The target is a putative DNA-binding protein from Erwinia amylovora, or possibly one domain of it. Its binding site combines a leucine-rich helical stretch near the N-terminus with a group of strands and loops.

Target sequence: MLNRLCHLYGFTLSRLLSEVEQDGIQLLRTDSQSLWYDAQSGYRRRSVSPPAQAFQAELVEARLDVGARIDYDLPPLAGLEQHIWMLGGVLEFTLDNRHWRLEQGDCLRFHLSGRSSFHAPEATGAHYALVVARP

The starting minibinder has 84 residues and three helices: SSEELAEEAEKTLIENLKVVKKLADYKRGRALIMSKVEKEQLEARYRELDRRLREIKEELMRIGDFDLAEEVEIVIELVAEELN

Predicted starting complex, target first:
């Protein structure tokens, strides 16, 4: 029974790589949007518009519980644009050594040039939309 | 049994490929967003699944299914290559 696992490897990889596909109009219903939740950090992220080969941007909806902090290293792809749109609560955002306090309705946009951190210092937590786009 | 180990290896391989694809997509810029903790969790999960595959290989060797054990070794290496 040689090649049982090797065939499964090839089939699985091919399926995962071909999940791209559709380069046209796509309705992404709420129940098909991936949710990533880390209870330890108090962070959740909904992939509202996930990565796709035909598109330059990702859109996520994120929530931080009070006191939560989520950190990002410098991304491997250079030149990324990032937009943070506050939907509720308060967010303290850090990019390298620079700091901003964002409140409901605020938008901060920048090129993602370093390490960054998101922190929800207030009891309301933080609720925001995040757009990241390749150049 | 050999069949039970094969089934476990199949499930472990599929999960390991899903994990590795997420890491590879981020590394190569196909996915743009991954927090430090998410990356660390995926890397830890990869190591856990890789270790489980190696355990399955050793058990297959013990029960004498050398062909399937060799297949497990091959897919371990193929999955690792996806990160390169």

All structures and binding verdicts here are computed, and none has been checked by experiment.

Binder helices 1 and 3 meet the target's helical stretch, while helix 2 and the loop before it lie against the strands and loops. Each candidate makes one or more swaps in the incumbent, the best design so far, and is judged against it.

Is the E82→L candidate a poorer binder than the starting design?

Result: No, it is predicted to bind better. In helix 3, leucine gives up the glutamate's hydrogen bond to target Y9 but still rests against target L13. A nonpolar side chain probably suits that greasy neighbour better than a charge does. The swap is carried forward.

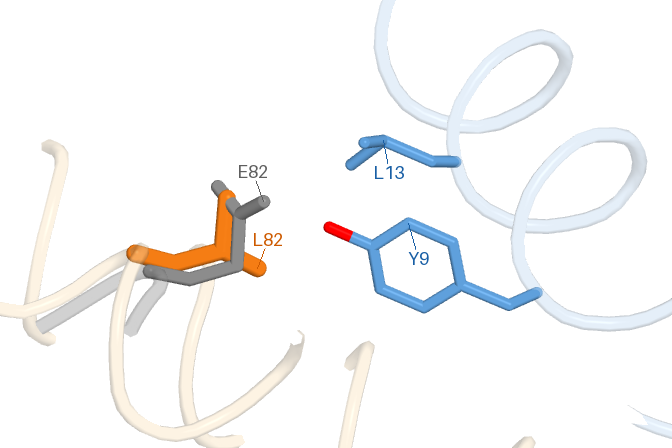
E82→L beside target Y9 and L13, with the old side chain gray, the new one orange and target residues blue. Only one of the repeated predictions is pictured each time, with dashes for its possible hydrogen bonds; only those that persist from model to model count as bonds in the text.

If K21→S, Y26→F and E71→H are made, does binding suffer?

Result: Yes, predicted binding suffers. Serine loses the lysine's contact with target L16 and L17, while phenylalanine still meets target P76. Histidine touches target L2, L5 and Y9 but lacks the glutamate's hydrogen bonds to the backbone of target R4 and L5. Either loss could matter.

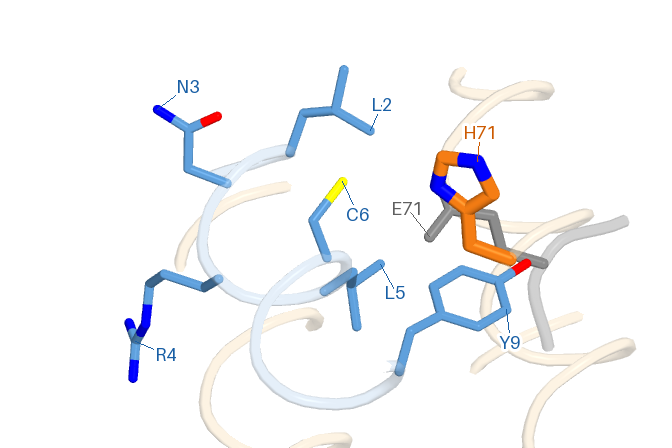
E71→H among target L2, R4, L5 and Y9.

Is E71→S alone favourable or unfavourable for binding?

Result: Unfavourable, in the model. Serine stays against target L5 but loses target N3 and the backbone hydrogen bonds. Backbone NH groups at the start of a helix are natural partners for a carboxylate, so binder E71 plausibly caps the target helix.

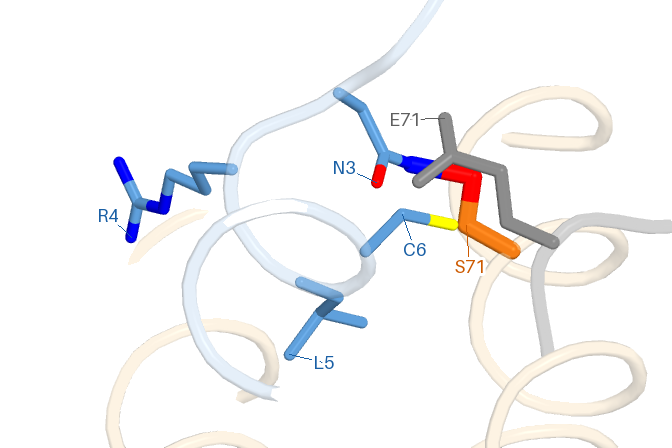
E71→S beside target N3, R4, L5 and C6.

Is the candidate with E3→D, M34→K and E71→I affinity-enhancing, affinity-reducing or neutral?

Result: Strongly affinity-reducing, by prediction. The binder cannot be placed reliably, so its new contacts are unknown. Previously, binder E3 pairs with target R4 and binder M34 only grazes the target. Isoleucine cannot cap a helix, though its share of the blame is uncertain.

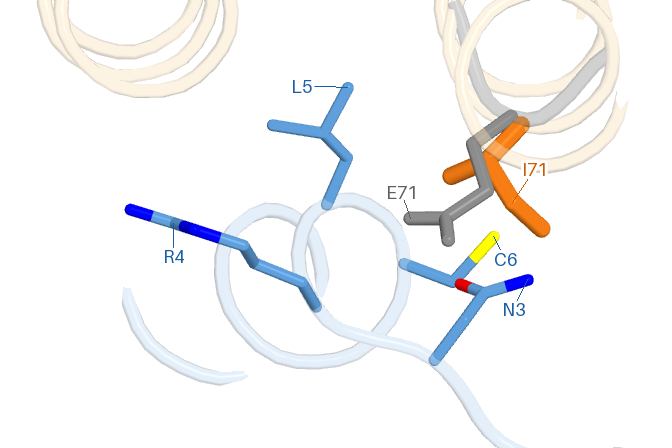
E71→I laid onto the incumbent's pose, near target N3, R4, L5 and C6.

Do A6→E and E10→A make a poorer binder than the incumbent?

Result: Yes, a poorer one is predicted. Both original helix 1 residues lean on target R4, and binder E10 also forms a salt bridge with it and touches target L5 and L8. Alanine surrenders the bridge and most of that packing. The new glutamate merely brushes target R4, suggesting that the charge needs precise placement.

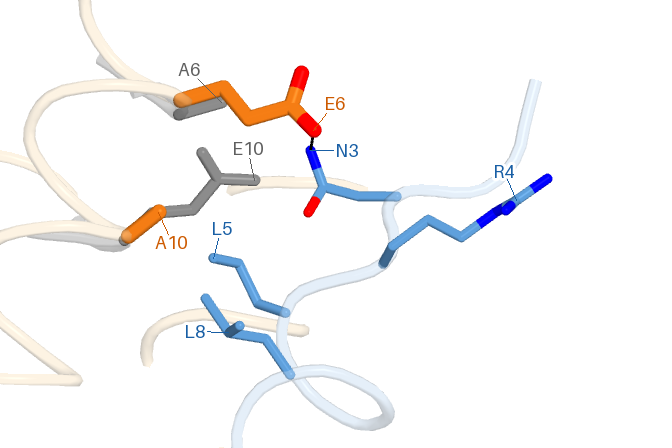
A6→E and E10→A near target R4, L5 and L8.

Would binding suffer with A9→L and E71→F?

Result: Yes, it is expected to suffer. Despite its size, leucine makes less contact with target L5 than alanine does. Phenylalanine lies against target L2, L5, C6 and Y9, but the capping bonds disappear, as does the salt bridge from binder E3 to target R4. Extra nonpolar contact apparently fails to compensate.

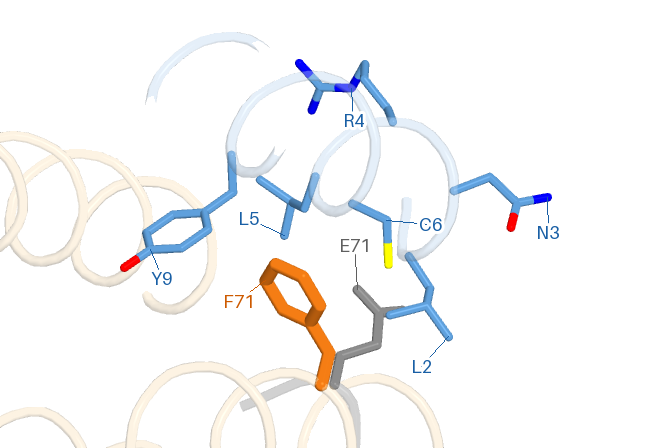
E71→F among target L2, L5, C6 and Y9.

Are L13→F, L32→N and L78→Q together favourable or unfavourable?

Result: Very unfavourable for modelled binding. Binder F13 keeps target L8 and Y9, and binder Q78 keeps target Y9. In the loop, asparagine hydrogen-bonds to target E58 and R134 but puts a polar group against target L80 and V132. Burying polar groups may be costly, though the contacts do not explain so large a drop.

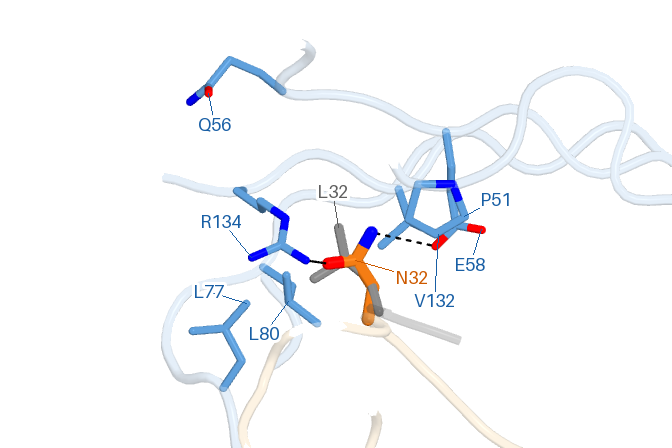
L32→N near target E58, L80, V132 and R134.

Do G29→V and E71→H enhance affinity, reduce it or leave it alone?

Result: They sharply reduce predicted affinity. Valine preserves the backbone hydrogen bond to target R134 and adds contact with target P76 and L77. Histidine touches only target L2, abandoning the cap. Replacing a flexible glycine might also strain the binder's loop.

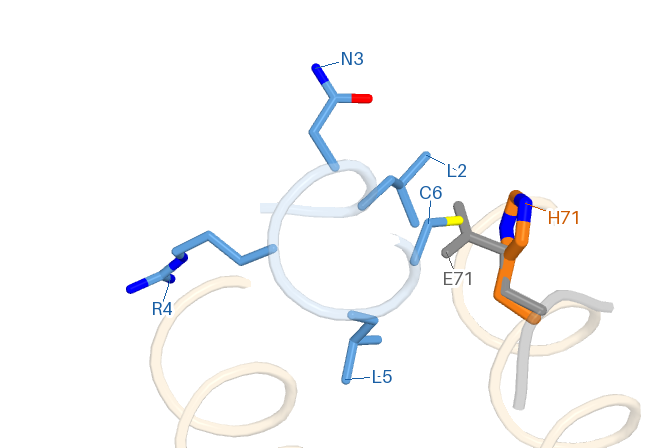
E71→H beside target L2, N3, R4 and L5.

Is the S35→G candidate a poorer binder than the incumbent?

Result: No, it is computed to be about equivalent. Serine sits against target I70 and Y72, whereas glycine only skims target D71 and Y72. The serine side chain seems to contribute little, and the incumbent stays.

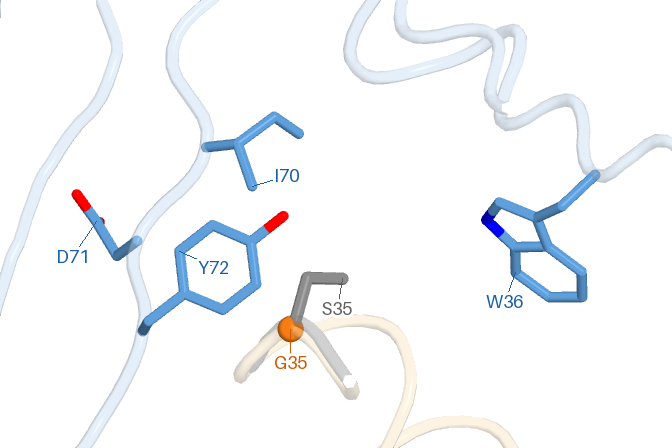
S35→G near target I70, D71 and Y72.

If L17→T and K18→F are made, does binding suffer?

Result: Yes, modelled binding weakens. Threonine keeps target T12 and gains target L16 but loses the leucine's contact with target Y9. Phenylalanine hardly reaches target L16, where the lysine rests. Both swaps plausibly loosen the fit of helix 1.

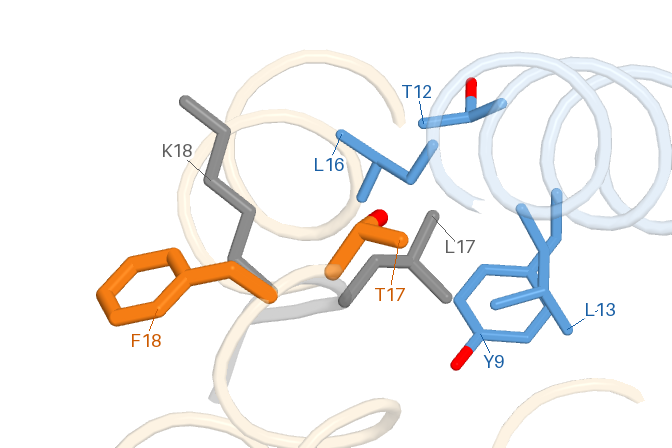
L17→T and K18→F facing target Y9, T12 and L16.

Is pairing I14→V with L78→W favourable or unfavourable?

Result: Favourable for predicted binding. Valine retains the isoleucine's partners, target L8 and T12. Tryptophan keeps target Y9 and extends to target C6, whose backbone now also hydrogen-bonds to binder E71. The broad ring is a tempting explanation, but neither swap is tested alone. Both join the incumbent.

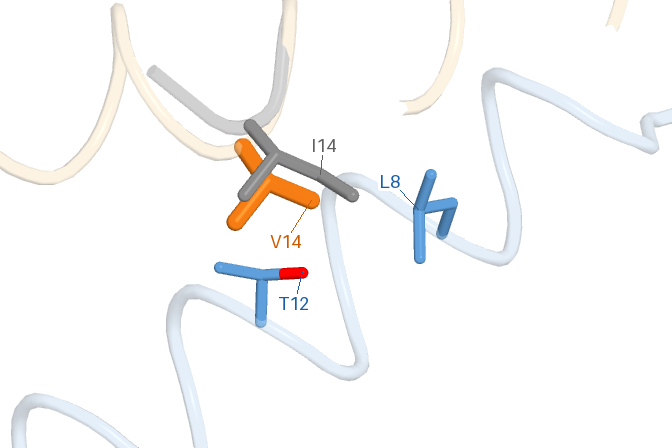
I14→V against target L8 and T12.

Is V37→I affinity-enhancing, affinity-reducing or neutral?

Result: Roughly neutral, as computed. In helix 2, valine contacts target W36, while isoleucine only brushes target W36, D38 and I70. That packing appears to matter little, and the incumbent keeps its valine.

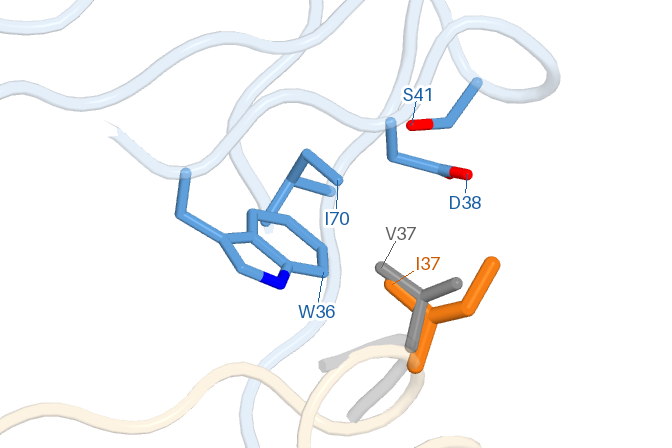
V37→I near target W36, D38 and I70.

Do S35→P, E71→D and W78→L make a poorer binder?

Result: Yes, the prediction is poorer. Proline adds target I70 to the serine's contact with target Y72, but leucine loses the tryptophan's hold on target C6 and Y9. Aspartate keeps the glutamate's charge yet makes none of its backbone hydrogen bonds, suggesting that the cap also depends on reach.

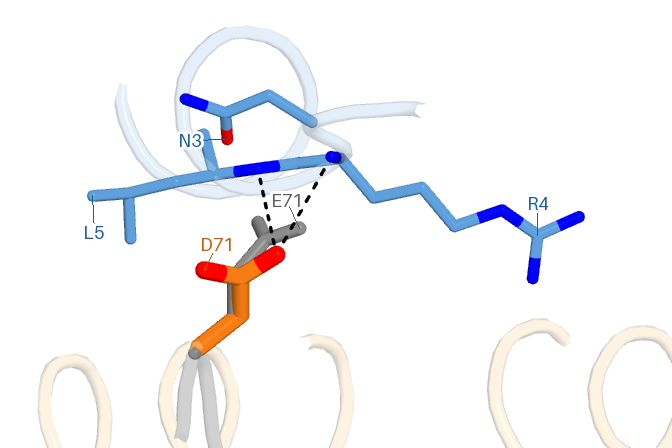
E71→D near target N3, R4 and L5, with the old binder laid onto the new pose.

Would binding suffer with E38→S and V75→I?

Result: Yes, it is predicted to suffer badly. No dependable model of the complex emerges. Serine cannot reproduce the salt bridge from binder E38 to target R45 and offers less surface to target W36. Isoleucine might crowd target L5 and C6, where the valine fits. Both explanations are conjecture.

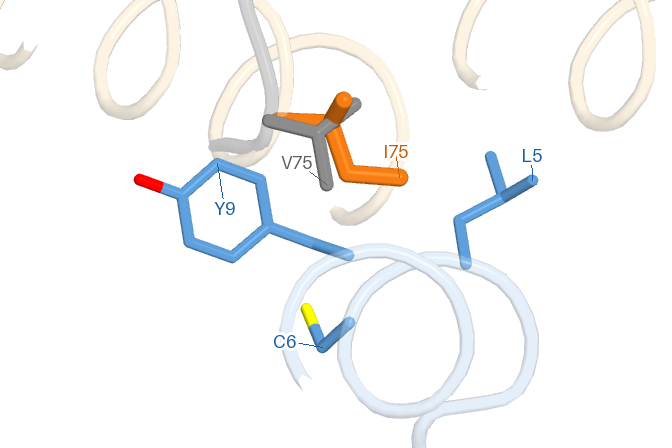
V75→I laid onto the incumbent's pose, beside target L5, C6 and Y9.

Are L68→F and E71→M favourable or unfavourable?

Result: Highly unfavourable, in the model. Phenylalanine meets target L5, as leucine does. Methionine touches target L5 and C6 without the capping bonds, so length alone seems insufficient too. Binder helix 1 also loses contacts with target R4 and L5.

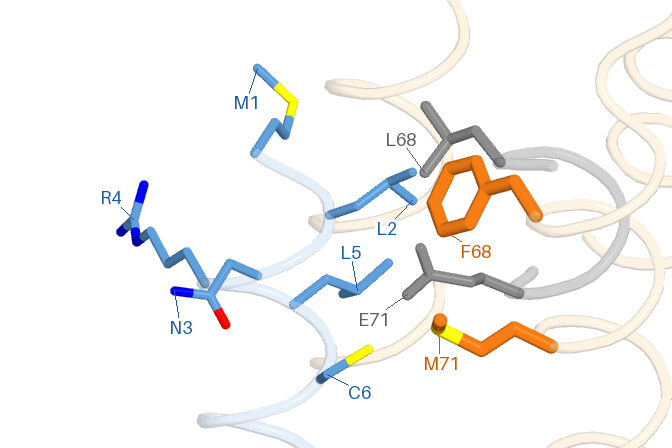
L68→F and E71→M near target N3, R4, L5 and C6.

Does combining L13→F with M34→R enhance affinity, reduce it or change nothing?

Result: Computed affinity falls steeply, and the binder's placement is too uncertain to read contacts from. In the incumbent, binder L13 nestles against target L8 and Y9, while binder M34 scarcely meets target Y72. Both candidates carrying L13→F fare very poorly, which casts suspicion on the bulkier ring without isolating it.

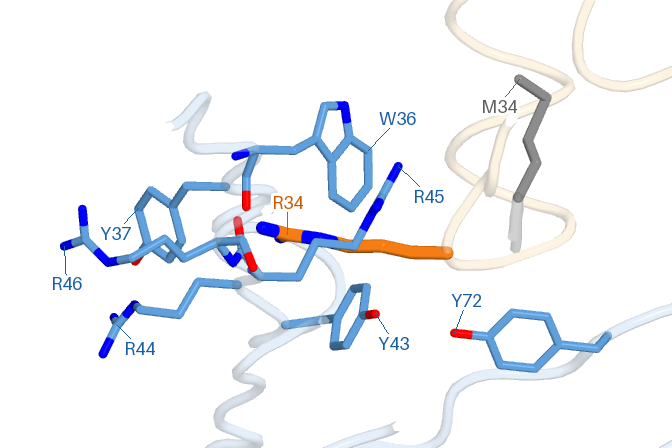
M34→R laid onto the incumbent's pose, near target W36, R45 and Y72.

Is the candidate with S35→P, V37→I and V72→A a poorer binder than the incumbent?

Result: No, it is predicted to be a better one. Proline contacts target I70 as well as Y72 and may stiffen the loop. Binder position 37 shifts from target W36 to D38 and Q40, while alanine largely lets go of target L5. Since V37→I alone looks neutral, the gain probably involves another swap or the combination. All three are carried forward.

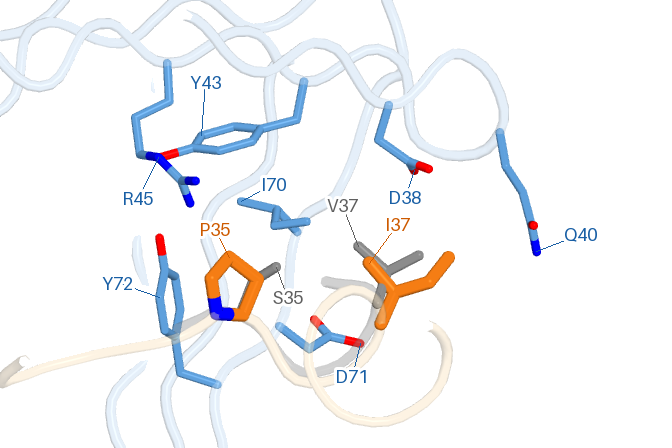
S35→P and V37→I among target D38, Q40, I70 and Y72.

If V14→A and K36→R are made, does binding suffer?

Result: Yes, it is expected to weaken. Arginine keeps the backbone hydrogen bond with target D71 and adds salt bridges to target D71 and D73. Alanine, however, loses target L8 and only grazes target T12. The lost packing may outweigh the new charge pairs, which often gain little when water competes for them.

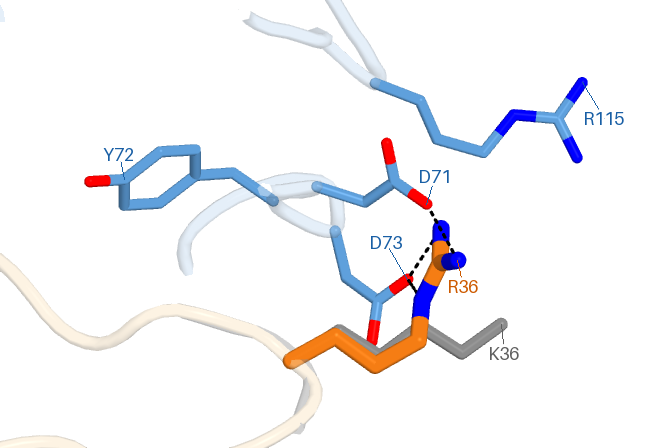
K36→R beside target D71, D73 and R115.

Are P35→G and I37→P favourable or unfavourable?

Result: Strongly unfavourable for predicted binding. Glycine loses target I70 and Y72, proline loses target D38 and Q40, and helix 1 sheds contacts with target T12, L16 and L17. Glycine is tolerated at binder position 35 in an earlier background, so proline may be disturbing helix 2, although the effects cannot be separated.

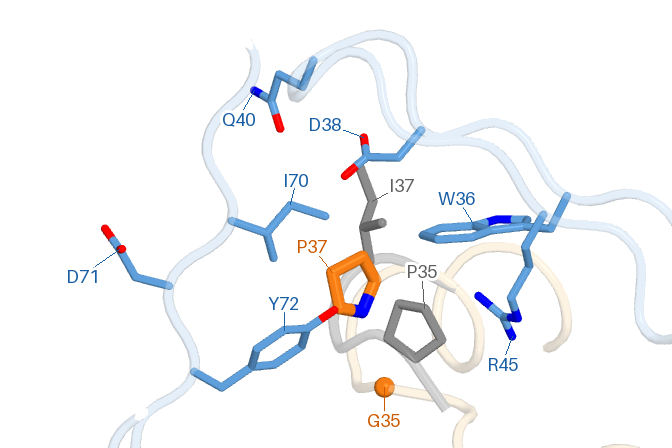
P35→G and I37→P near target W36, D38, Q40, I70 and Y72.

The best design overall carries I14→V, S35→P, V37→I, V72→A, L78→W and E82→L. It is predicted to bind far better than the starting design, with a confidently modelled interface.

Final sequence: SSEELAEEAEKTLVENLKVVKKLADYKRGRALIMPKIEKEQLEARYRELDRRLREIKEELMRIGDFDLAEEAEIVIEWVAELLN

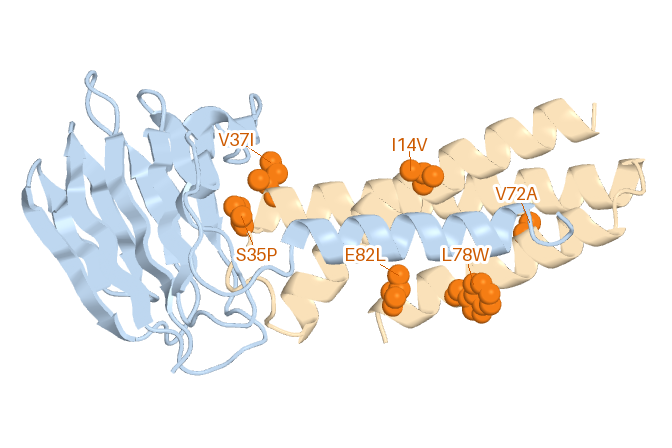
The final complex, with the target pale blue, the binder pale orange and side chains that differ from the start as orange spheres.

Against this target, the predictions most clearly favour glutamate at binder position 71, where it reaches the backbone of target R4, L5 and C6. Every candidate replacing it does worse, although only serine is tested alone. Nearby, binder E3 and E10 supply negative charge for target R4.

The rest of the target's helical stretch appears to want well-fitted nonpolar side chains: binder L13, V14 and L17 on helix 1, and V75, W78 and L82 on helix 3. Across the strands and loops, the favoured design uses binder L32 and P35 for packing, the backbone of binder K36 to pair with target D71, and binder E38 to bridge to target R45.

The warnings come mostly from combined swaps and are therefore tentative. In the binder, avoid shrinking positions 14 and 17, enlarging 13, making 32 or 78 polar, removing the acids at 10 and 38, or putting proline at 37. Above all, the predictions favour keeping the hydrogen bonds of binder E71 over trading them for more nonpolar contact.